# Side-chain recognition between a minibinder and a Capnocytophaga leucine-rich repeat protein

Target, a leucine-rich repeat domain-containing protein from Capnocytophaga: MKKYVLNQERNTLLKWLDHSSNIVDMQKDTFLKDITIIGECAFLDCITLEEVILPNKLTTIKHGAFLGCQKLTKIHIPDSVTQWEFSAFLCCESLDFSTLPKRIIETKLNQTIDMPDFIERLLYERINF

Starting binder, 63 residues: MSLQRQYNKQARRIIRKVNDNFSPEQIRKLIEILEEVIDELGGDERDKRIFILALIILLRRKL

Predicted complex (target, then binder):
Amino acid sequence: MKKYVLNQERNTLLKWLDHSSNIVDMQKDTFLKDITIIGECAFLDCITLEEVILPNKLTTIKHGAFLGCQKLTKIHIPDSVTQWEFSAFLCCESLDFSTLPKRIIETKLNQTIDMPDFIERLLYERINF
Amino acid sequence: MSLQRQYNKQARRIIRKVNDNFSPEQIRKLIEILEEVIDELGGDERDKRIFILALIILLRRKL
């Protein structure tokens, strides 16, 4: 059974498919150990995932990469990661953000007002309750 | 406060309001509308798309 999807160049994890996993060790996989990019929403809603061991060549973690990984408690971000998106760990309810590298957690707030207001207007305009 | 924490706080507030005021059938309708909105968003609206995906995830967990 296929556990994941890579792009054609085999440098990007596009999607994790094995939603029964609690530990994903990418350094022990022949192809995953060499990827450089965790793709957008690659681990979307992987609700059993507790730990991820990222490959040492990783440079980039895209939007929503771990969105909804509600049991994720252990993730080691290698020093090679230099590009990340603010939403990568959204809805990671078990993750202690103080354990992430300082460079990952230092994000200046600049547009959050637009996001909540957009959703509230959408609910008002499109839902007849 | 990080942008991630602010978004999580706002998402939980919205979900609580929905759960307090919407039936399961209405929540399913809301999810369908949110999925349509995602399809309407342009490539430069990734932050909105990700936030809406977070809402859909949280709403489905309550059903």

The target site combined a hydrophobic surface, including Phe86, Phe89, Leu90, Phe97, Met115, Ile119 and Leu123, with polar residues such as Glu40, Asp45, Gln70 and Arg126. All structures and binding effects described here were computed, not measured.

The three-helix starting binder had no reliably modelled position on the target. Each variant was built on and compared with the template, the best design up to that point.

## Phe51Leu + Arg61Lys

The Phe51Leu + Arg61Lys variant was predicted to lose affinity. Both replacements lay in helix 3. Neither design docked convincingly, so no contact could explain the difference.

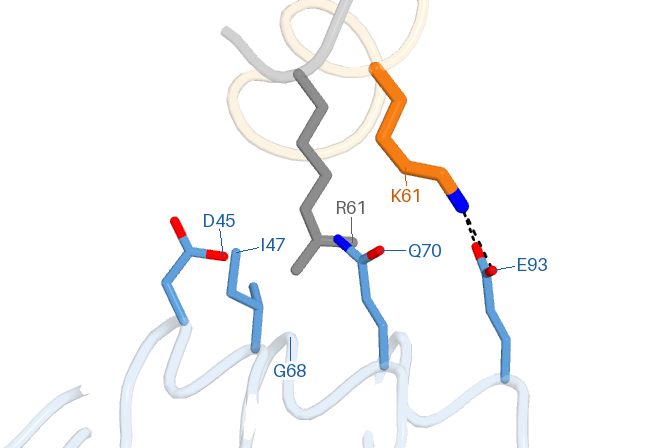
Arg61Lys with target Asp45, Gly68 and Gln70, showing the old side chain in gray, the new in orange and target residues in blue. Dashes in these pictures mark polar contacts in a single prediction; only those that persist from model to model count as bonds in the text.

## Leu30Arg + Glu40Arg + Ile50Arg + Phe51Leu

With Leu30Arg + Glu40Arg + Ile50Arg + Phe51Leu, the binder likely ranked below the template. Helices 2 and 3 acquired considerable positive charge, but the binding mode remained undefined and the cause unclear.

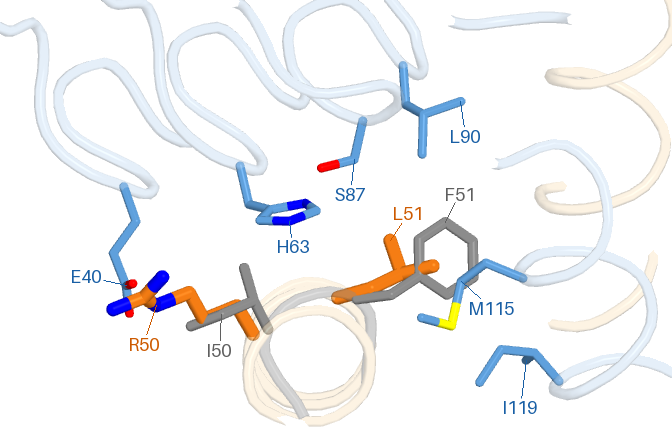
Ile50Arg + Phe51Leu with target His63, Ser87 and Met115, the old binder superposed on the new pose.

## Leu3Trp + Lys48Trp + Ala54Leu + Arg61His

Leu3Trp + Lys48Trp + Ala54Leu + Arg61His likely made a looser binder. Added bulk in helices 1 and 3 produced no dependable docking geometry, and the starting sequence remained the template.

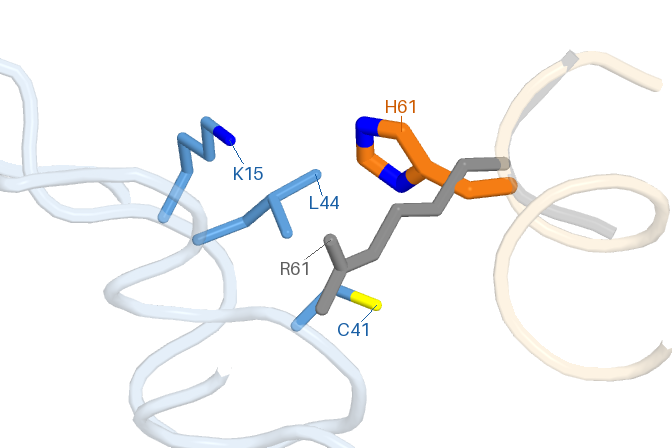
Arg61His with target Lys15, Cys41 and Leu44, the old binder superposed on the new pose.

## Gln4Leu + Phe22Gln

Gln4Leu + Phe22Gln improved predicted target engagement, and the variant became the template. A well-defined complex emerged. Leu4, in helix 1, nestled against target Phe89, Leu90 and Phe97, while Gln22, in the following loop, met target Phe129. Leucine plausibly suited that nonpolar cluster better than a polar amide, although neither replacement was tested alone.

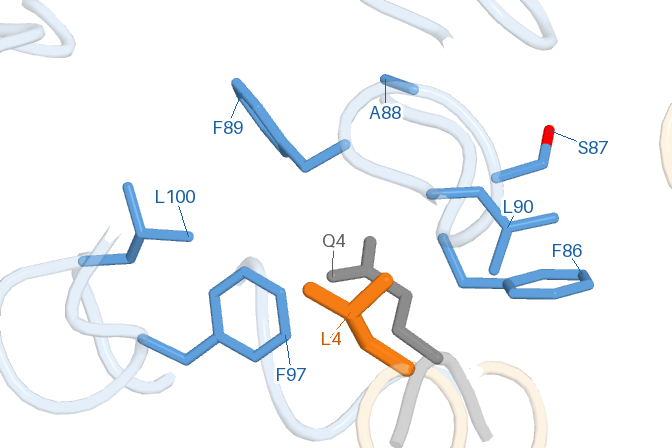
Gln4Leu with target Phe86, Phe89, Leu90 and Phe97.

## Val37Thr + Arg61Tyr

After Val37Thr + Arg61Tyr, predicted affinity was far lower, and the defined binding mode disappeared. In the template, Val37 of helix 2 touched target Phe118 and Leu122. Arg61 formed salt bridges with target Asp45 and Glu93 and hydrogen bonds to Gln70 and the Gly68 backbone. Either placing a hydroxyl against nonpolar residues or removing the positive charge could have been costly.

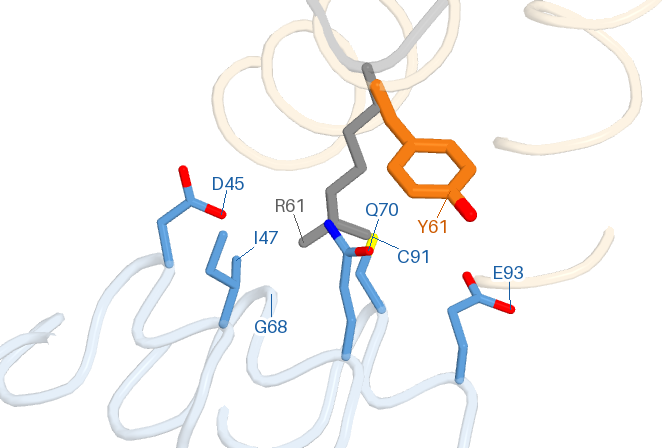
Arg61Tyr with target Asp45, Gly68, Gln70 and Glu93.

## Tyr7Met + Ile50Met

The Tyr7Met + Ile50Met variant was predicted to gain affinity and was carried forward. In helix 1, Met7 kept tyrosine's contact with target Phe86 and exchanged Leu90, Thr112 and Met115 for Ile113. In helix 3, Met50 retained target His63 and Ser87, left Gly64, and reached Glu40, Cys41 and Leu67. Its longer, flexible chain may have followed this uneven surface better than branched isoleucine.

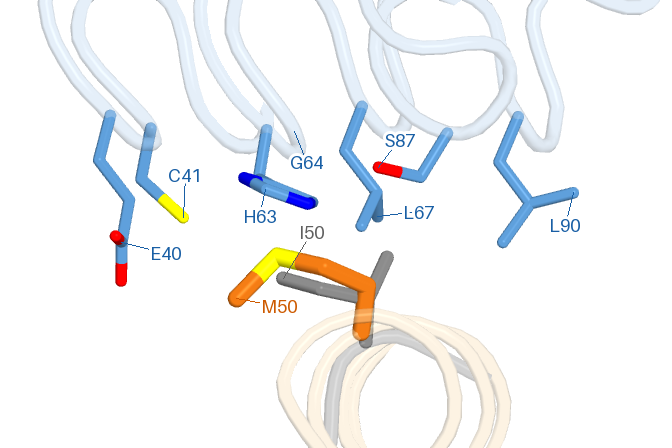
Ile50Met with target Cys41, His63, Leu67 and Ser87.

## Leu3Arg + Lys48Arg

With Leu3Arg + Lys48Arg, the binder likely fell below the template. Leu3 had rested against target Phe86, Lys108 and Ile113, whereas Arg3 met only Thr112. Position 48 kept target Met115 and Phe118. Lost packing at position 3 was thus the likelier cause, and a new salt bridge from binder Arg12 to target Glu93 evidently did not compensate.

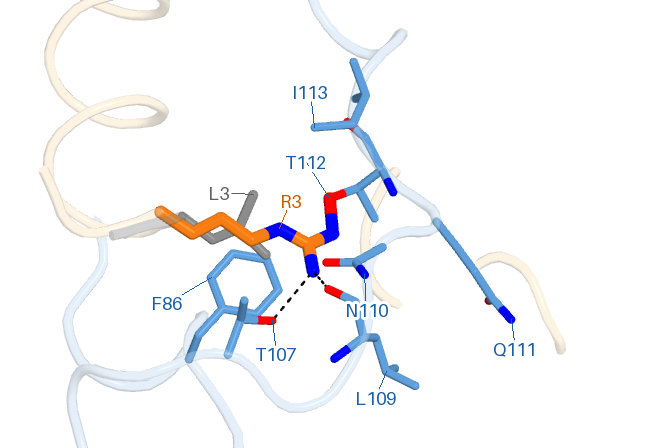
Leu3Arg with target Phe86, Thr112 and Ile113.

## Arg46Tyr + Ile57Val

Arg46Tyr + Ile57Val likely made the binder neither tighter nor looser, and the template stood. In helix 3, Tyr46 preserved contact with target His63 but lacked arginine's salt bridge to Glu40. Val57 stayed beside target Asp45 and traded Leu44 for Leu67. Binder Arg61 gained a salt bridge to target Glu93, so gains and losses may have balanced.

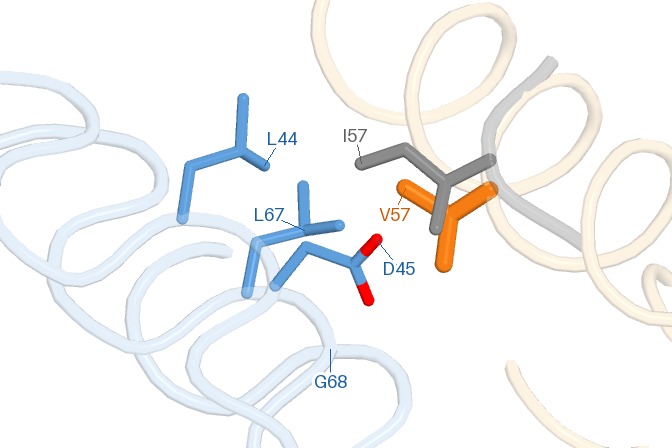
Ile57Val with target Leu44, Asp45 and Leu67.

## Arg5Met + Ile14Met + Arg46Met

Predicted engagement improved with Arg5Met + Ile14Met + Arg46Met, giving a new template. In helix 1, Met5 lay against target Phe97, which arginine had only grazed, and Met14 added Pro116 to the existing Ile119 contact. Met46 kept target His63 without the Glu40 salt bridge, again suggesting that this ion pair was dispensable. Broader nonpolar packing was a plausible source of the gain.

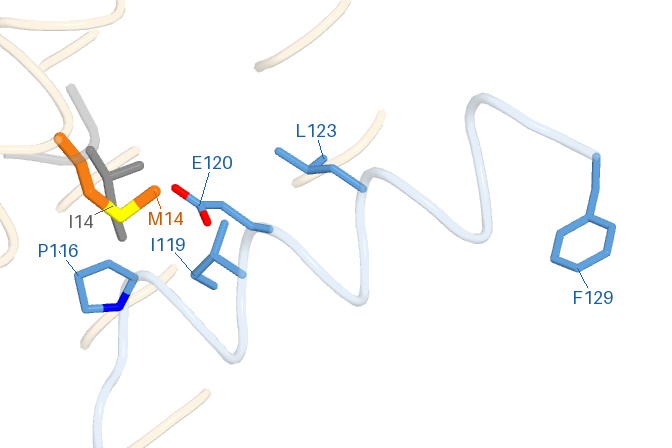
Ile14Met with target Pro116 and Ile119.

## Asn8Ser + Ile52Met + Leu53Gly

After Asn8Ser + Ile52Met + Leu53Gly, computed affinity dropped sharply, and no reliable pose survived. Asn8 had hydrogen-bonded to the target Cys91 backbone and touched Phe97. Ile52 had contacted target Ile119, and Leu53 had covered Leu44 and Leu67. Serine shortened the hydrogen-bonding side chain, while glycine removed packing and may have destabilized helix 3. Their contributions could not be separated.

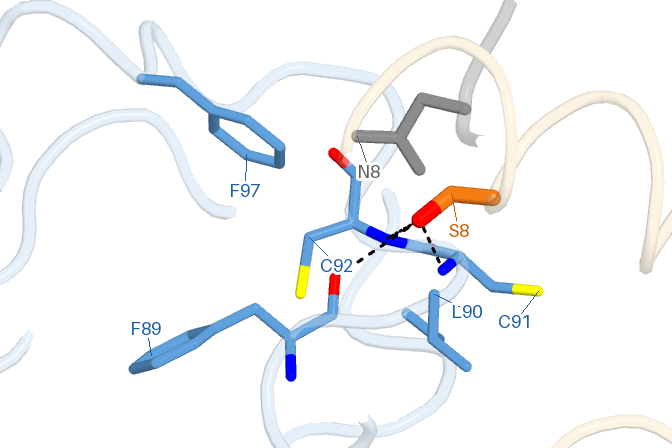
Asn8Ser with target Cys91 and Phe97.

## Leu3Lys + Gln6Val + Leu30Thr + Ile33Val

The Leu3Lys + Gln6Val + Leu30Thr + Ile33Val variant was expected to gain affinity and replaced the template. Lys3 retained target Phe86, exchanged Lys108 for Thr107 and Leu109, and formed a backbone-to-backbone hydrogen bond with Thr107. Given the earlier arginine result, fit probably mattered more here than charge. Val6 met target Leu109, where glutamine had only brushed Gln111 and Thr112. In helix 2, Thr30 kept target Leu123, and Val33 added it to Arg126 and Ile127.

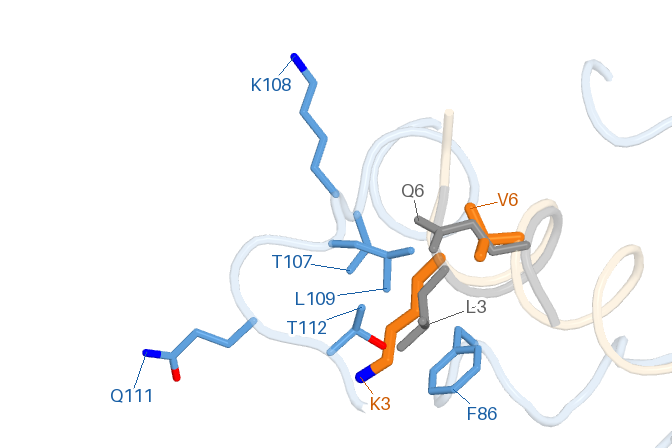
Leu3Lys + Gln6Val with target Phe86, Thr107 and Leu109.

## Gln10Ser + Glu36Arg + Lys48Ile + Met50Ile

With Gln10Ser + Glu36Arg + Lys48Ile + Met50Ile, the binder likely ranked far below the template. Ser10 lost target Pro116, and charge reversal at position 36 removed a salt bridge to target Arg126. Ile48 kept target Met115 but lost Phe118, while Ile50 gave up Cys41 and Leu67 for Gly64. Binder Lys3 also lost its backbone hydrogen bond. Shorter side chains and charge repulsion may both have contributed.

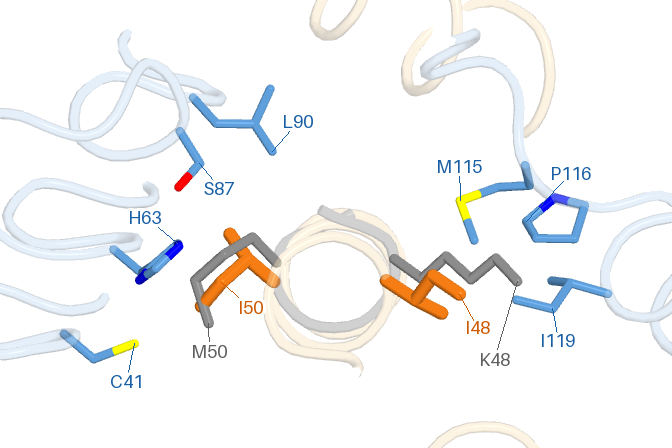
Lys48Ile + Met50Ile with target Cys41, His63, Ser87 and Met115.

## Gln10Glu + Arg61Leu

Gln10Glu + Arg61Leu likely loosened binding. Glu10 still touched target Pro116. Leu61 remained against target Gln70 but could reproduce neither the Asp45 salt bridge nor the hydrogen bonds to Gly68 and Gln70. Together with the tyrosine variant, this suggested a preference for arginine's polar head, although the Lys3 backbone hydrogen bond was also lost.

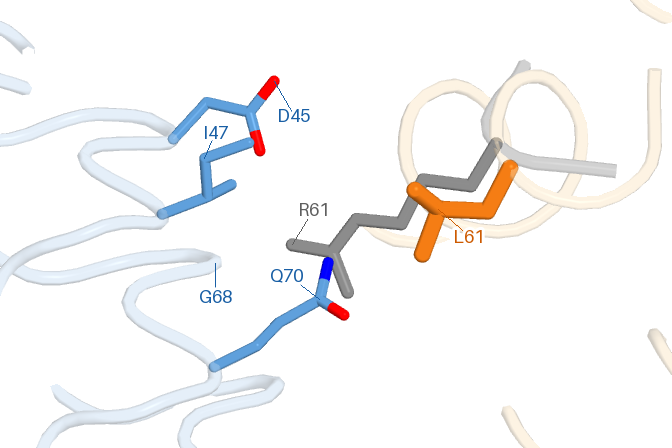
Arg61Leu with target Asp45, Gly68 and Gln70.

## Met14Ser + Val18Ile

Met14Ser + Val18Ile improved modelled engagement, and both helix 1 replacements were kept. Met14 had contacted target Pro116, Ile119 and Glu120, whereas Ser14 merely skimmed Pro116. Position 18 shifted its marginal contact from target Phe129 to Leu123. Binder Gln26 gained target Phe129, but packing was lost elsewhere, so the contacts did not explain the improvement.

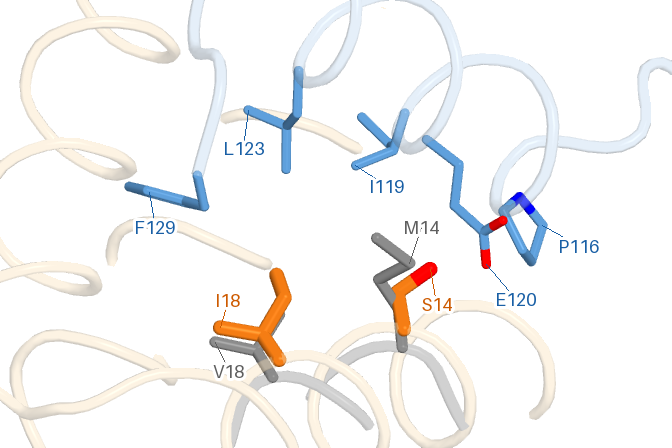
Met14Ser + Val18Ile with target Pro116, Ile119, Leu123 and Phe129.

## Leu4Ile + Gln26Arg

After Leu4Ile + Gln26Arg, predicted affinity was lower. Ile4 kept target Phe86, Phe89 and Phe97 but lost Leu90. In helix 2, Arg26 left target Phe129 and scarcely reached Asn128. Either loss could have mattered, and the first suggested sensitivity to where the side chain branched.

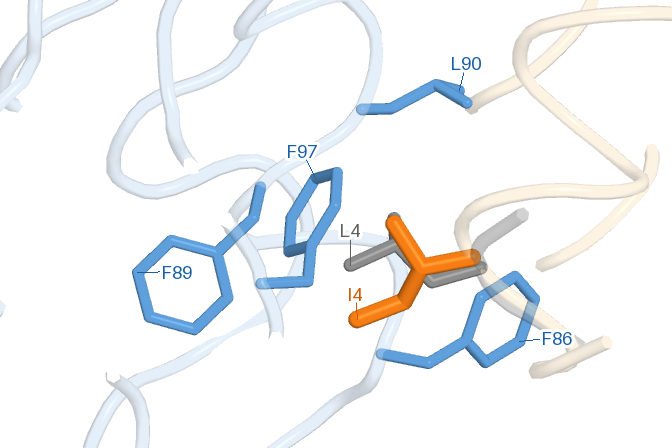
Leu4Ile with target Phe86, Phe89, Leu90 and Phe97.

## Leu34Phe + Lys48Arg

The Leu34Phe + Lys48Arg variant was predicted to roughly match the template's affinity and was not adopted. In helix 2, Phe34 pressed against target Ile119, Leu122 and Leu123, which leucine had barely reached. Arg48 again preserved target Met115 and Phe118. Neighbouring binder Thr30 and Val37 lost target Leu123 and Arg126, respectively, so the ring may simply have redistributed the packing.

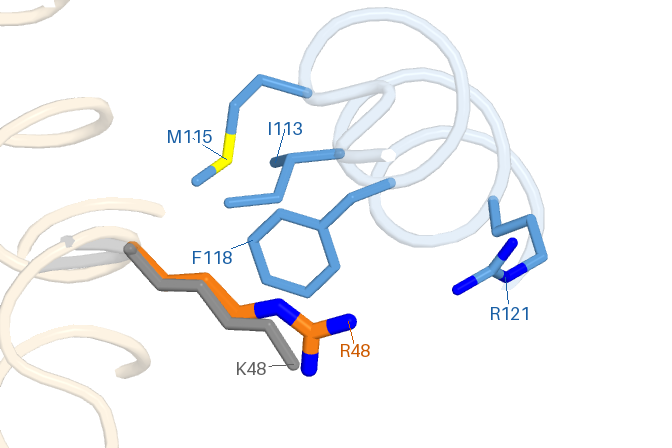
Lys48Arg with target Met115 and Phe118.

## What the target favored

The best design was the template established by Met14Ser + Val18Ile. It had a confidently modelled interface and was predicted to bind far better than the start.

Final binder: MSKLMVMNKQARRSIRKINDNQSPEQIRKTIEVLEEVIDELGGDEMDKRMFILALIILLRRKL

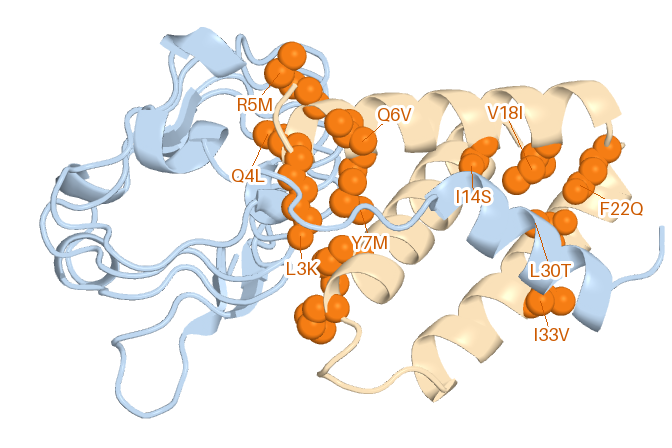
The final complex, with the target in pale blue, the binder in pale orange and side chains differing from the start as orange spheres.

Because replacements came in groups, individual preferences remained inferences. In helix 1, the predictions favored leucine at position 4 and methionines at 5 and 7 against the target's phenylalanine-rich patch. Lys3 lay along target Thr107 and Leu109, and Asn8 hydrogen-bonded to the Cys91 backbone.

In helix 2, modest side chains at 30, 33 and 37 sufficed against target Leu122, Leu123 and Ile127, with binder Glu40 pairing with target Arg126. In helix 3, the predictions favored a long side chain at 48 over target Met115 and Phe118, flexible methionine at 50, nonpolar bulk at 53, and arginine at 61 for target Asp45, Gly68 and Gln70.

They disfavored variants that removed Arg61, shortened Asn8 and Leu53, put isoleucine at 4 or 50, or introduced positive charge near target Arg126. Added bulk alone did not reliably raise predicted affinity.